Researcher: A methionine sits on a helix among acidic residues at this site on the YcgL domain-containing protein from Pseudomonas. What can a nanobody do with it?
Target sequence: MLVFSVDYRFKDQPRTHRFELNLPALSASDAAMHLLELHFGDSENSLIMPNADAEPDEIIEQASQLGLTDIRVTQAASDDVR
Starting nanobody: QVQLVESGGGSVQAGGSLRLSCAASGQTLRYYTIGWFRQAPGKEREGVAALNVFGGKTYYADSVKGRFTVSLDNAKNTVYLQMNSLKPEDTALYYCAADRNPFRSGLRPENYDYWGQGTQVTVSA

In silico complex, binder last:
Amino acid sequence: MLVFSVDYRFKDQPRTHRFELNLPALSASDAAMHLLELHFGDSENSLIMPNADAEPDEIIEQASQLGLTDIRVTQAASDDVR
Amino acid sequence: QVQLVESGGGSVQAGGSLRLSCAASGQTLRYYTIGWFRQAPGKEREGVAALNVFGGKTYYADSVKGRFTVSLDNAKNTVYLQMNSLKPEDTALYYCAADRNPFRSGLRPENYDYWGQGTQVTVSA
Repeated sequence: MLVFSVDYRFKDQPRTHRFELNLPALSASDAAMHLLELHFGDSENSLIMPNADAEPDEIIEQASQLGLTDIRVTQAASDDVR
Repeated sequence: QVQLVESGGGSVQAGGSLRLSCAASGQTLRYYTIGWFRQAPGKEREGVAALNVFGGKTYYADSVKGRFTVSLDNAKNTVYLQMNSLKPEDTALYYCAADRNPFRSGLRPENYDYWGQGTQVTVSA
């Protein structure tokens, strides 16, 4: 598991969220998918959410339409302790 | 889009085991839910098991809980259905299917967009 710190804006308010994911890296579009799940995951209609066939640009645009913007990813070395 | 090919079906005696494979091509499975469905003659297609790859969650029909396990091999882009303690009632044509919605999971066949051709499983008493 690696820790990713994701800075973003939600409805123009700055937010930060830490994700623990079993991934070697996290792109901005991957982060957008996780933020969409975090904010809308239980009941959202698939017509307004990206699907598995979507391109990275489409994912970012759809997240922006739902108020998720300025997504920046930083990988934190949570297990890098001596 | 993704293409799905099932394999691993066959005949086995009750109490035996089989492992079905669902090999995917065309795209990785990262954002898909992969479901296993089955249809016996004269019955409606029913959900058996599913793996939401994005969220890492698994789902099972009550009739197979504790006997069937769904798993993913990312390197082979393949989902498996391990079927243990098989019963004659498990006899059916088994399909794998993919749901494009990473935020929805379940065993409802109407939510799945891509389907394999099916593989036959026959369990004799």

Modeller: That is target M33, with D30 and E37 on the same helix and D42 and D53 in loops. Numbering is sequential along each chain, without an antibody scheme. All structures and binding effects here are computed, not measured. Every change is to the nanobody.

Researcher: What does the first trial, Y32K, R100F and Y114L, do? All three original residues bond to target D53, and Y32 and R100 also contact target A52.

Modeller: It is predicted to be severely damaging, with no reliable pose. Losing the hydrogen bonds and salt bridge to D53 together probably unanchors that loop.

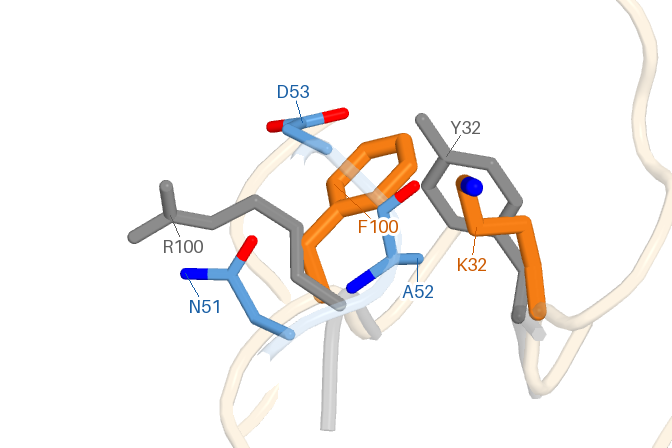
R100F and Y32K overlaid on the earlier pose near target N51, A52 and D53, with old side chains gray, new ones orange and target residues blue. Here and below, any dashes link polar atoms that lie close in one sampled model; the text goes by what most predictions agree on, which may be fewer bonds.

Researcher: And K57R, N101Y and N111D? N101 grazes target S46, while the others have no steady contact.

Modeller: Predicted affinity decreases, and the placement becomes uncertain. Such sparse contacts don't explain why.

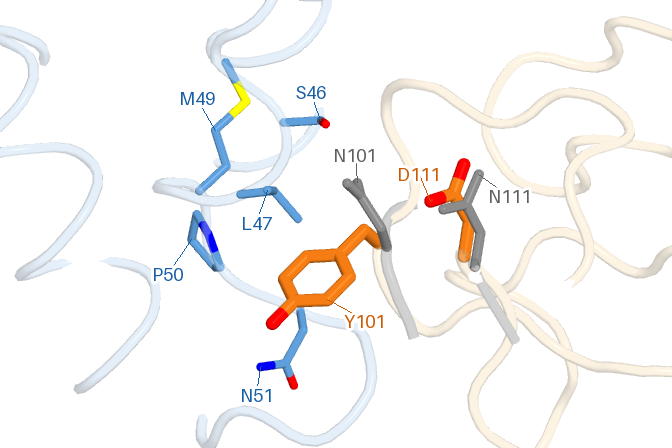
N101Y and N111D with target S46, M49 and N51.

Researcher: What about R30W and F103D? R30 forms a salt bridge with target D30, and F103 rests against target M33, L36, E37 and M49.

Modeller: The pair is predicted to destabilize the complex greatly, leaving no dependable pose. Tryptophan cannot pair charges, and aspartate probably suits a greasy patch beside E37 poorly.

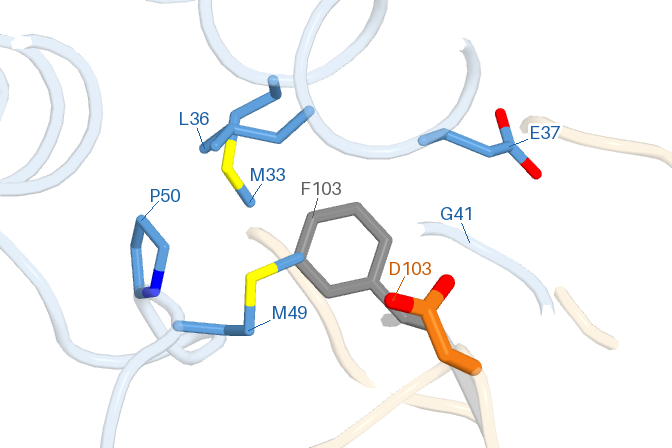
F103D overlaid on the earlier pose near target M33, L36, E37 and M49.

Researcher: How do R30S, F54Y and R100L fare? The arginines pair with target D30 and D53, and F54 lies against target M33, H34 and E37.

Modeller: They are expected to reduce affinity sharply. No clear pose emerges. Removing both salt bridges is a plausible cause, though the tyrosine's share is unknown.

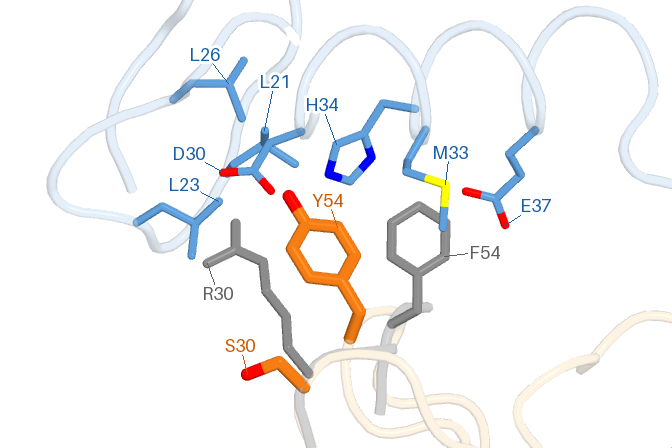
F54Y and R30S overlaid on the earlier pose near target D30, M33, H34 and E37.

Researcher: Take Y32D and F103S. Y32 contacts target A52 and D53, and F103 covers the patch around target M33.

Modeller: These are predicted to be highly deleterious, without a settled pose. Aspartate may repel D53, and serine is probably too small and polar to cover the patch.

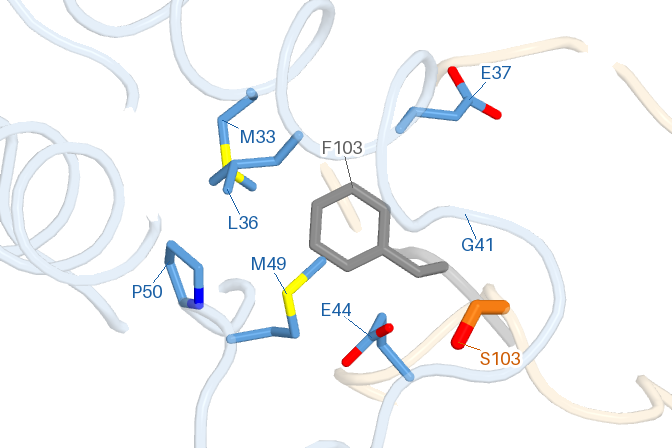
F103S overlaid on the earlier pose near target M33, L36, E37 and M49.

Researcher: What of F54L and G55S in CDR2? F54 meets target M33, H34 and E37, while G55 has no steady partner.

Modeller: The pair is predicted to be beneficial, and both changes carry forward into the best design so far. L54 keeps those contacts and S55 reaches E37. Binder K57 gains a salt bridge with target D42 and binder F103 reaches target P50, though binder P102 leaves M33. The smaller leucine may let CDR2 settle differently, but neither change is isolated.

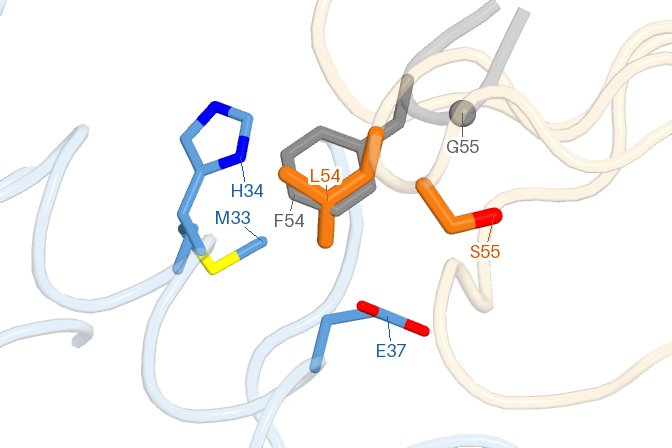
F54L and G55S with target M33, H34 and E37.

Researcher: From there, what about L54F, P102S and G106D? L54 lies on the target helix, P102 touches target N51, and G106 has no steady contact.

Modeller: Predicted affinity decreases steeply. F54 meets the same helix residues, S102 only brushes target M33 and A52, and D106 finds no partner. The K57 salt bridge goes, as do binder S55's contact with target E37 and F103's with target L36. Losing proline may loosen CDR3, and added negative charge may not suit this acidic site.

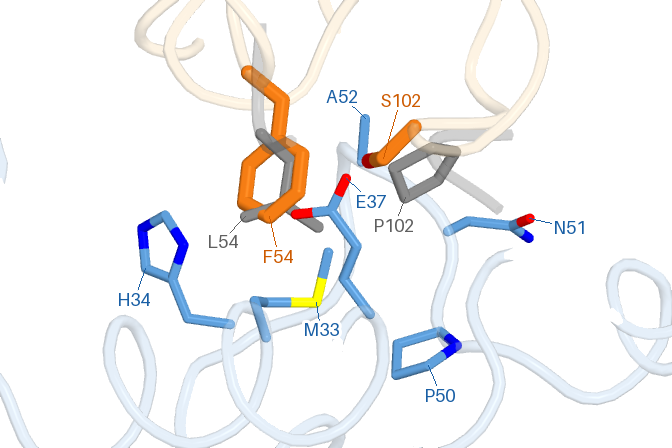
L54F and P102S with target M33, H34, E37 and N51.

Researcher: And L54T with S55H? L54 touches target M33, H34 and E37, and S55 also touches E37.

Modeller: That is predicted to be very damaging, and the pose is unresolved. Threonine may offer the helix too little nonpolar surface, or histidine may crowd it.

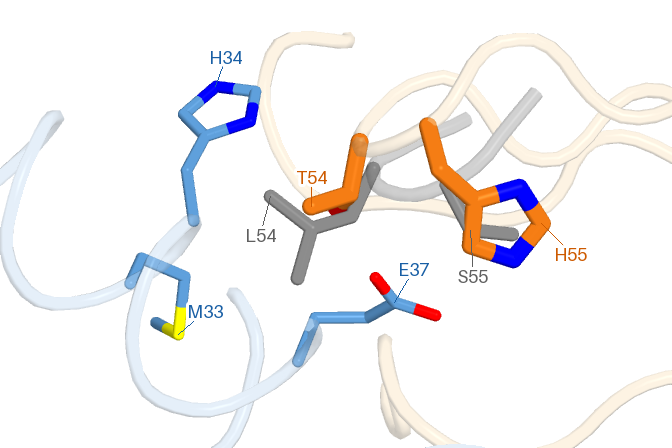
L54T and S55H with target M33, H34 and E37.

Researcher: How about Y31W, Y32N and F103L? Y31 hydrogen-bonds to target D30 and touches target M33 and A52. Y32 also touches A52, while F103 covers its patch and bonds to target D42 through the backbone.

Modeller: Affinity is expected to fall far below that of the best design so far, with no trustworthy pose. Reshaping three aromatic residues at once probably spoils the fit.

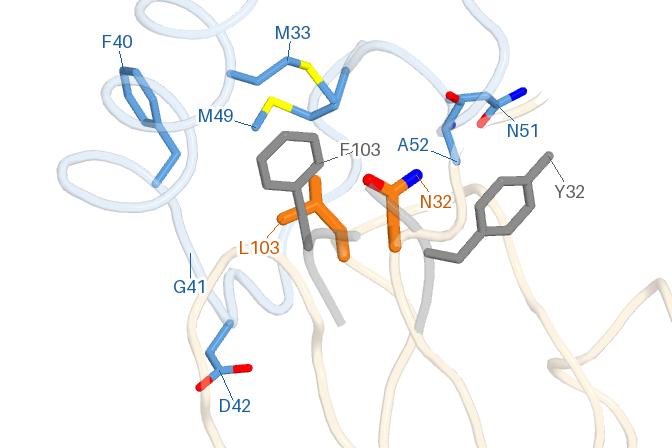
F103L and Y32N overlaid on the earlier pose near target M33, D42, M49 and A52.

Researcher: What happens with Y32F, P102M and S105P? Y32 touches target A52, P102 touches target N51, and S105 grazes target D42.

Modeller: The set is predicted to stabilize the complex, and all three carry forward into the best design so far. F32 keeps A52, M102 rests on target M33, and P105 settles against D42. Binder Q27 and Y59 gain hydrogen bonds to target D53 and D42 respectively, and binder Y31 reaches target I59, while binder L54 and S55 leave target E37. Methionine may add nonpolar cover and proline may stiffen CDR3, but the credit can't be divided.

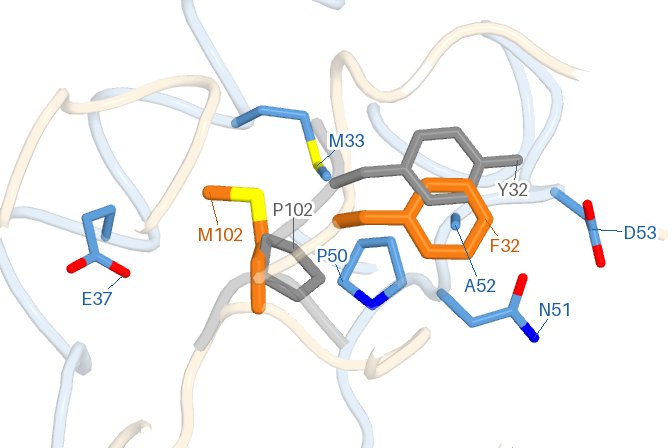
P102M and Y32F with target M33, N51 and A52.

Researcher: On that design, what do R30Y, Y59A and F103L do? R30 pairs with target D30, Y59 hydrogen-bonds to target D42, and F103 covers the patch around target M33.

Modeller: They are predicted to be strongly deleterious. The pose is uncertain, but a salt bridge, a hydroxyl and a broad ring all go, and any could matter.

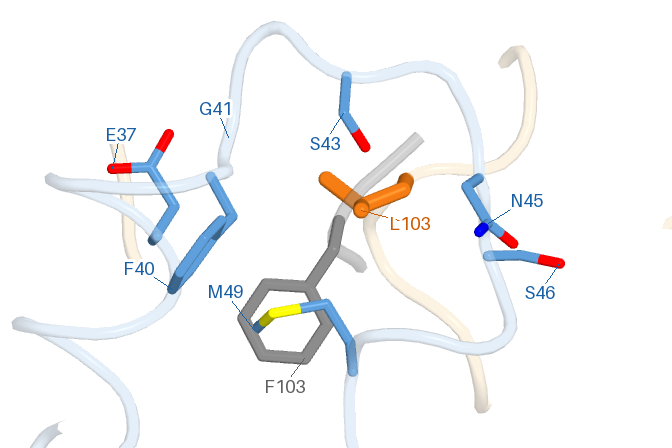
F103L with target E37, F40, G41 and M49.

Researcher: And L54A, F103I and R104H? L54 touches target M33 and H34, F103 spans target M33 to P50, and R104 skims target D42.

Modeller: Predicted affinity drops heavily, and no convincing pose remains. Alanine and isoleucine are nonpolar but smaller than what they replace, so greasiness alone may not suffice.

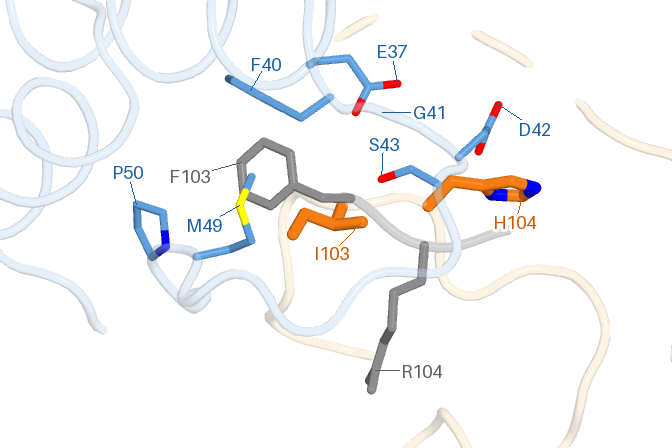
F103I and R104H overlaid on the earlier pose near target E37, D42, M49 and P50.

Researcher: Consider Y59R, R100G and F103Y. Y59 bonds to target D42, R100 to target A52 and D53, and F103 contacts target M33, L36 and M49.

Modeller: The combination is predicted to destabilize the complex severely, with no firm placement. Glycine gives up the salt bridge and may loosen CDR3, while tyrosine could push a hydroxyl into nonpolar surroundings.

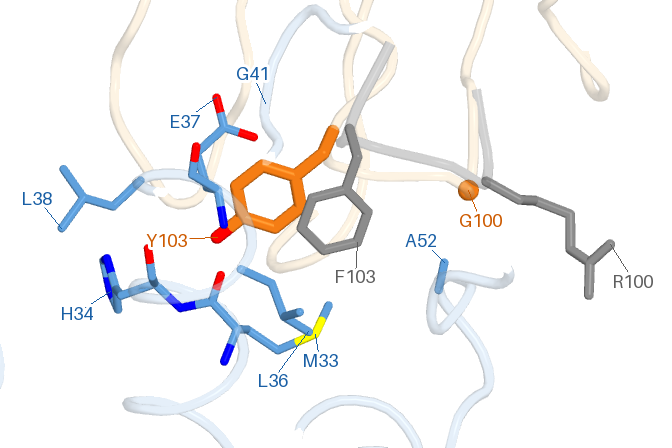
F103Y and R100G overlaid on the earlier pose near target M33, L36, E37 and A52.

Researcher: What about Y31T, R104M and P105N? Y31 bonds to target D30 and touches target M33, A52 and I59. R104 skims target D42, and P105 rests on it.

Modeller: They are expected to reduce affinity greatly, without a credible pose. Threonine probably cannot span tyrosine's contacts, and CDR3 loses both a positive charge and a rigid proline.

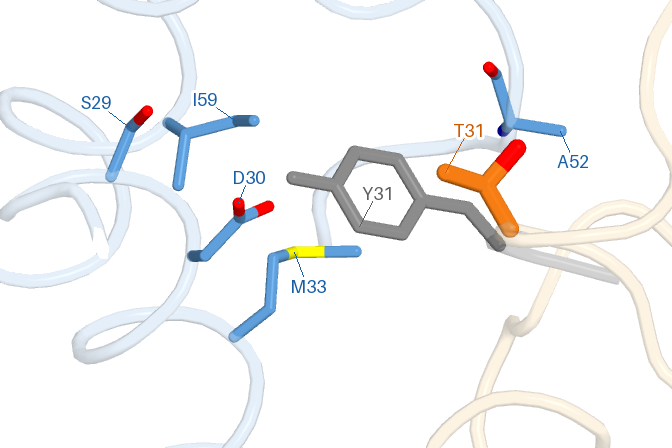
Y31T overlaid on the earlier pose near target D30, M33, A52 and I59.

Researcher: And Y31F with F32W? Y31 offers its hydroxyl to target D30, and F32 touches target A52.

Modeller: Predicted affinity decreases. F31 touches target D30, M33, H34 and A52, but loses the hydrogen bond and target I59. W32 adds contact with target D53 and binder R30 reaches target L23, while binder Q27 loses its bond to D53. The extra packing apparently fails to repay the lost hydrogen bonds.

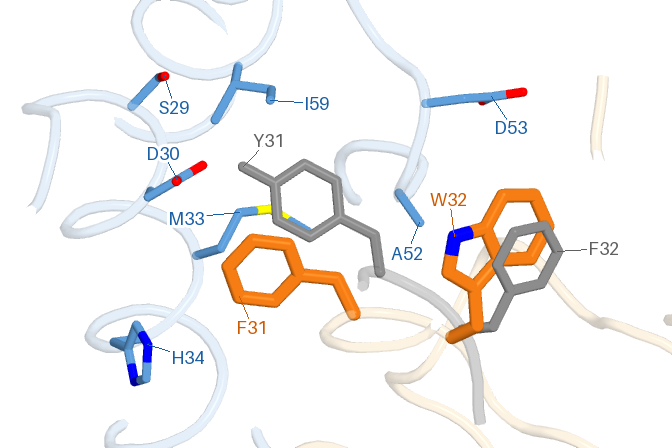
Y31F and F32W with target D30, M33, A52 and D53.

Researcher: How do R30L, Y59N and R100E fare? The original residues bond to target D30, D42 and D53 respectively.

Modeller: They are predicted to be very deleterious. L30 hardly meets D30, N59 has no steady contact, and E100 keeps just the backbone bond to target A52. Binder K57 switches from D42 to target E37, and binder Q27 lets go of D53. The likely cause is stripping the aspartates of their partners while placing a like charge near D53.

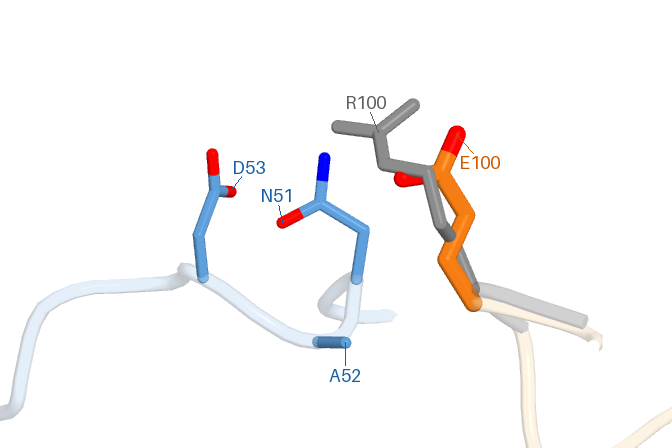
R100E with target N51, A52 and D53.

Researcher: Which design comes out best overall?

Modeller: The one carrying Y32F, F54L, G55S, P102M and S105P. Its predicted affinity is far above the start's, with moderate confidence in the interface.
Final sequence: QVQLVESGGGSVQAGGSLRLSCAASGQTLRYFTIGWFRQAPGKEREGVAALNVLSGKTYYADSVKGRFTVSLDNAKNTVYLQMNSLKPEDTALYYCAADRNMFRPGLRPENYDYWGQGTQVTVSA

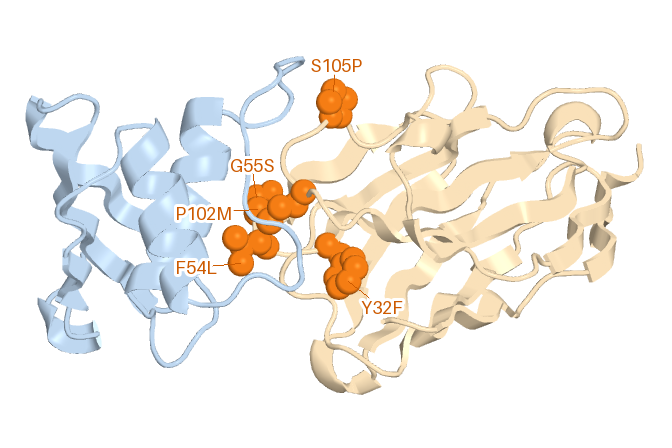
The whole final complex, with the target pale blue, the binder pale orange and side chains that differ from the start as orange spheres.

Researcher: So what does this target want from a binder?

Modeller: The predictions favor nonpolar cover over target M33, surrounded by partners for the acidic residues. Binder Y31, L54, M102 and F103 supply the cover, and F32 rests on target A52. F103 also reaches target L36, M49 and P50, and every trial replacing it is predicted to be damaging.

Around that core, they favor positive charges and hydrogen-bond donors: binder R30 and Y31 for target D30, R100 and Q27 for target D53, and K57 and Y59 for target D42, where binder P105 also rests. Binder N52 bonds to target E37, and binder R108 pairs with target E44.

They disfavor removing those salt bridges, adding acidic side chains, or putting small or polar residues at binder positions 31, 54 and 103. Since every trial combines changes, each single-position preference remains an inference.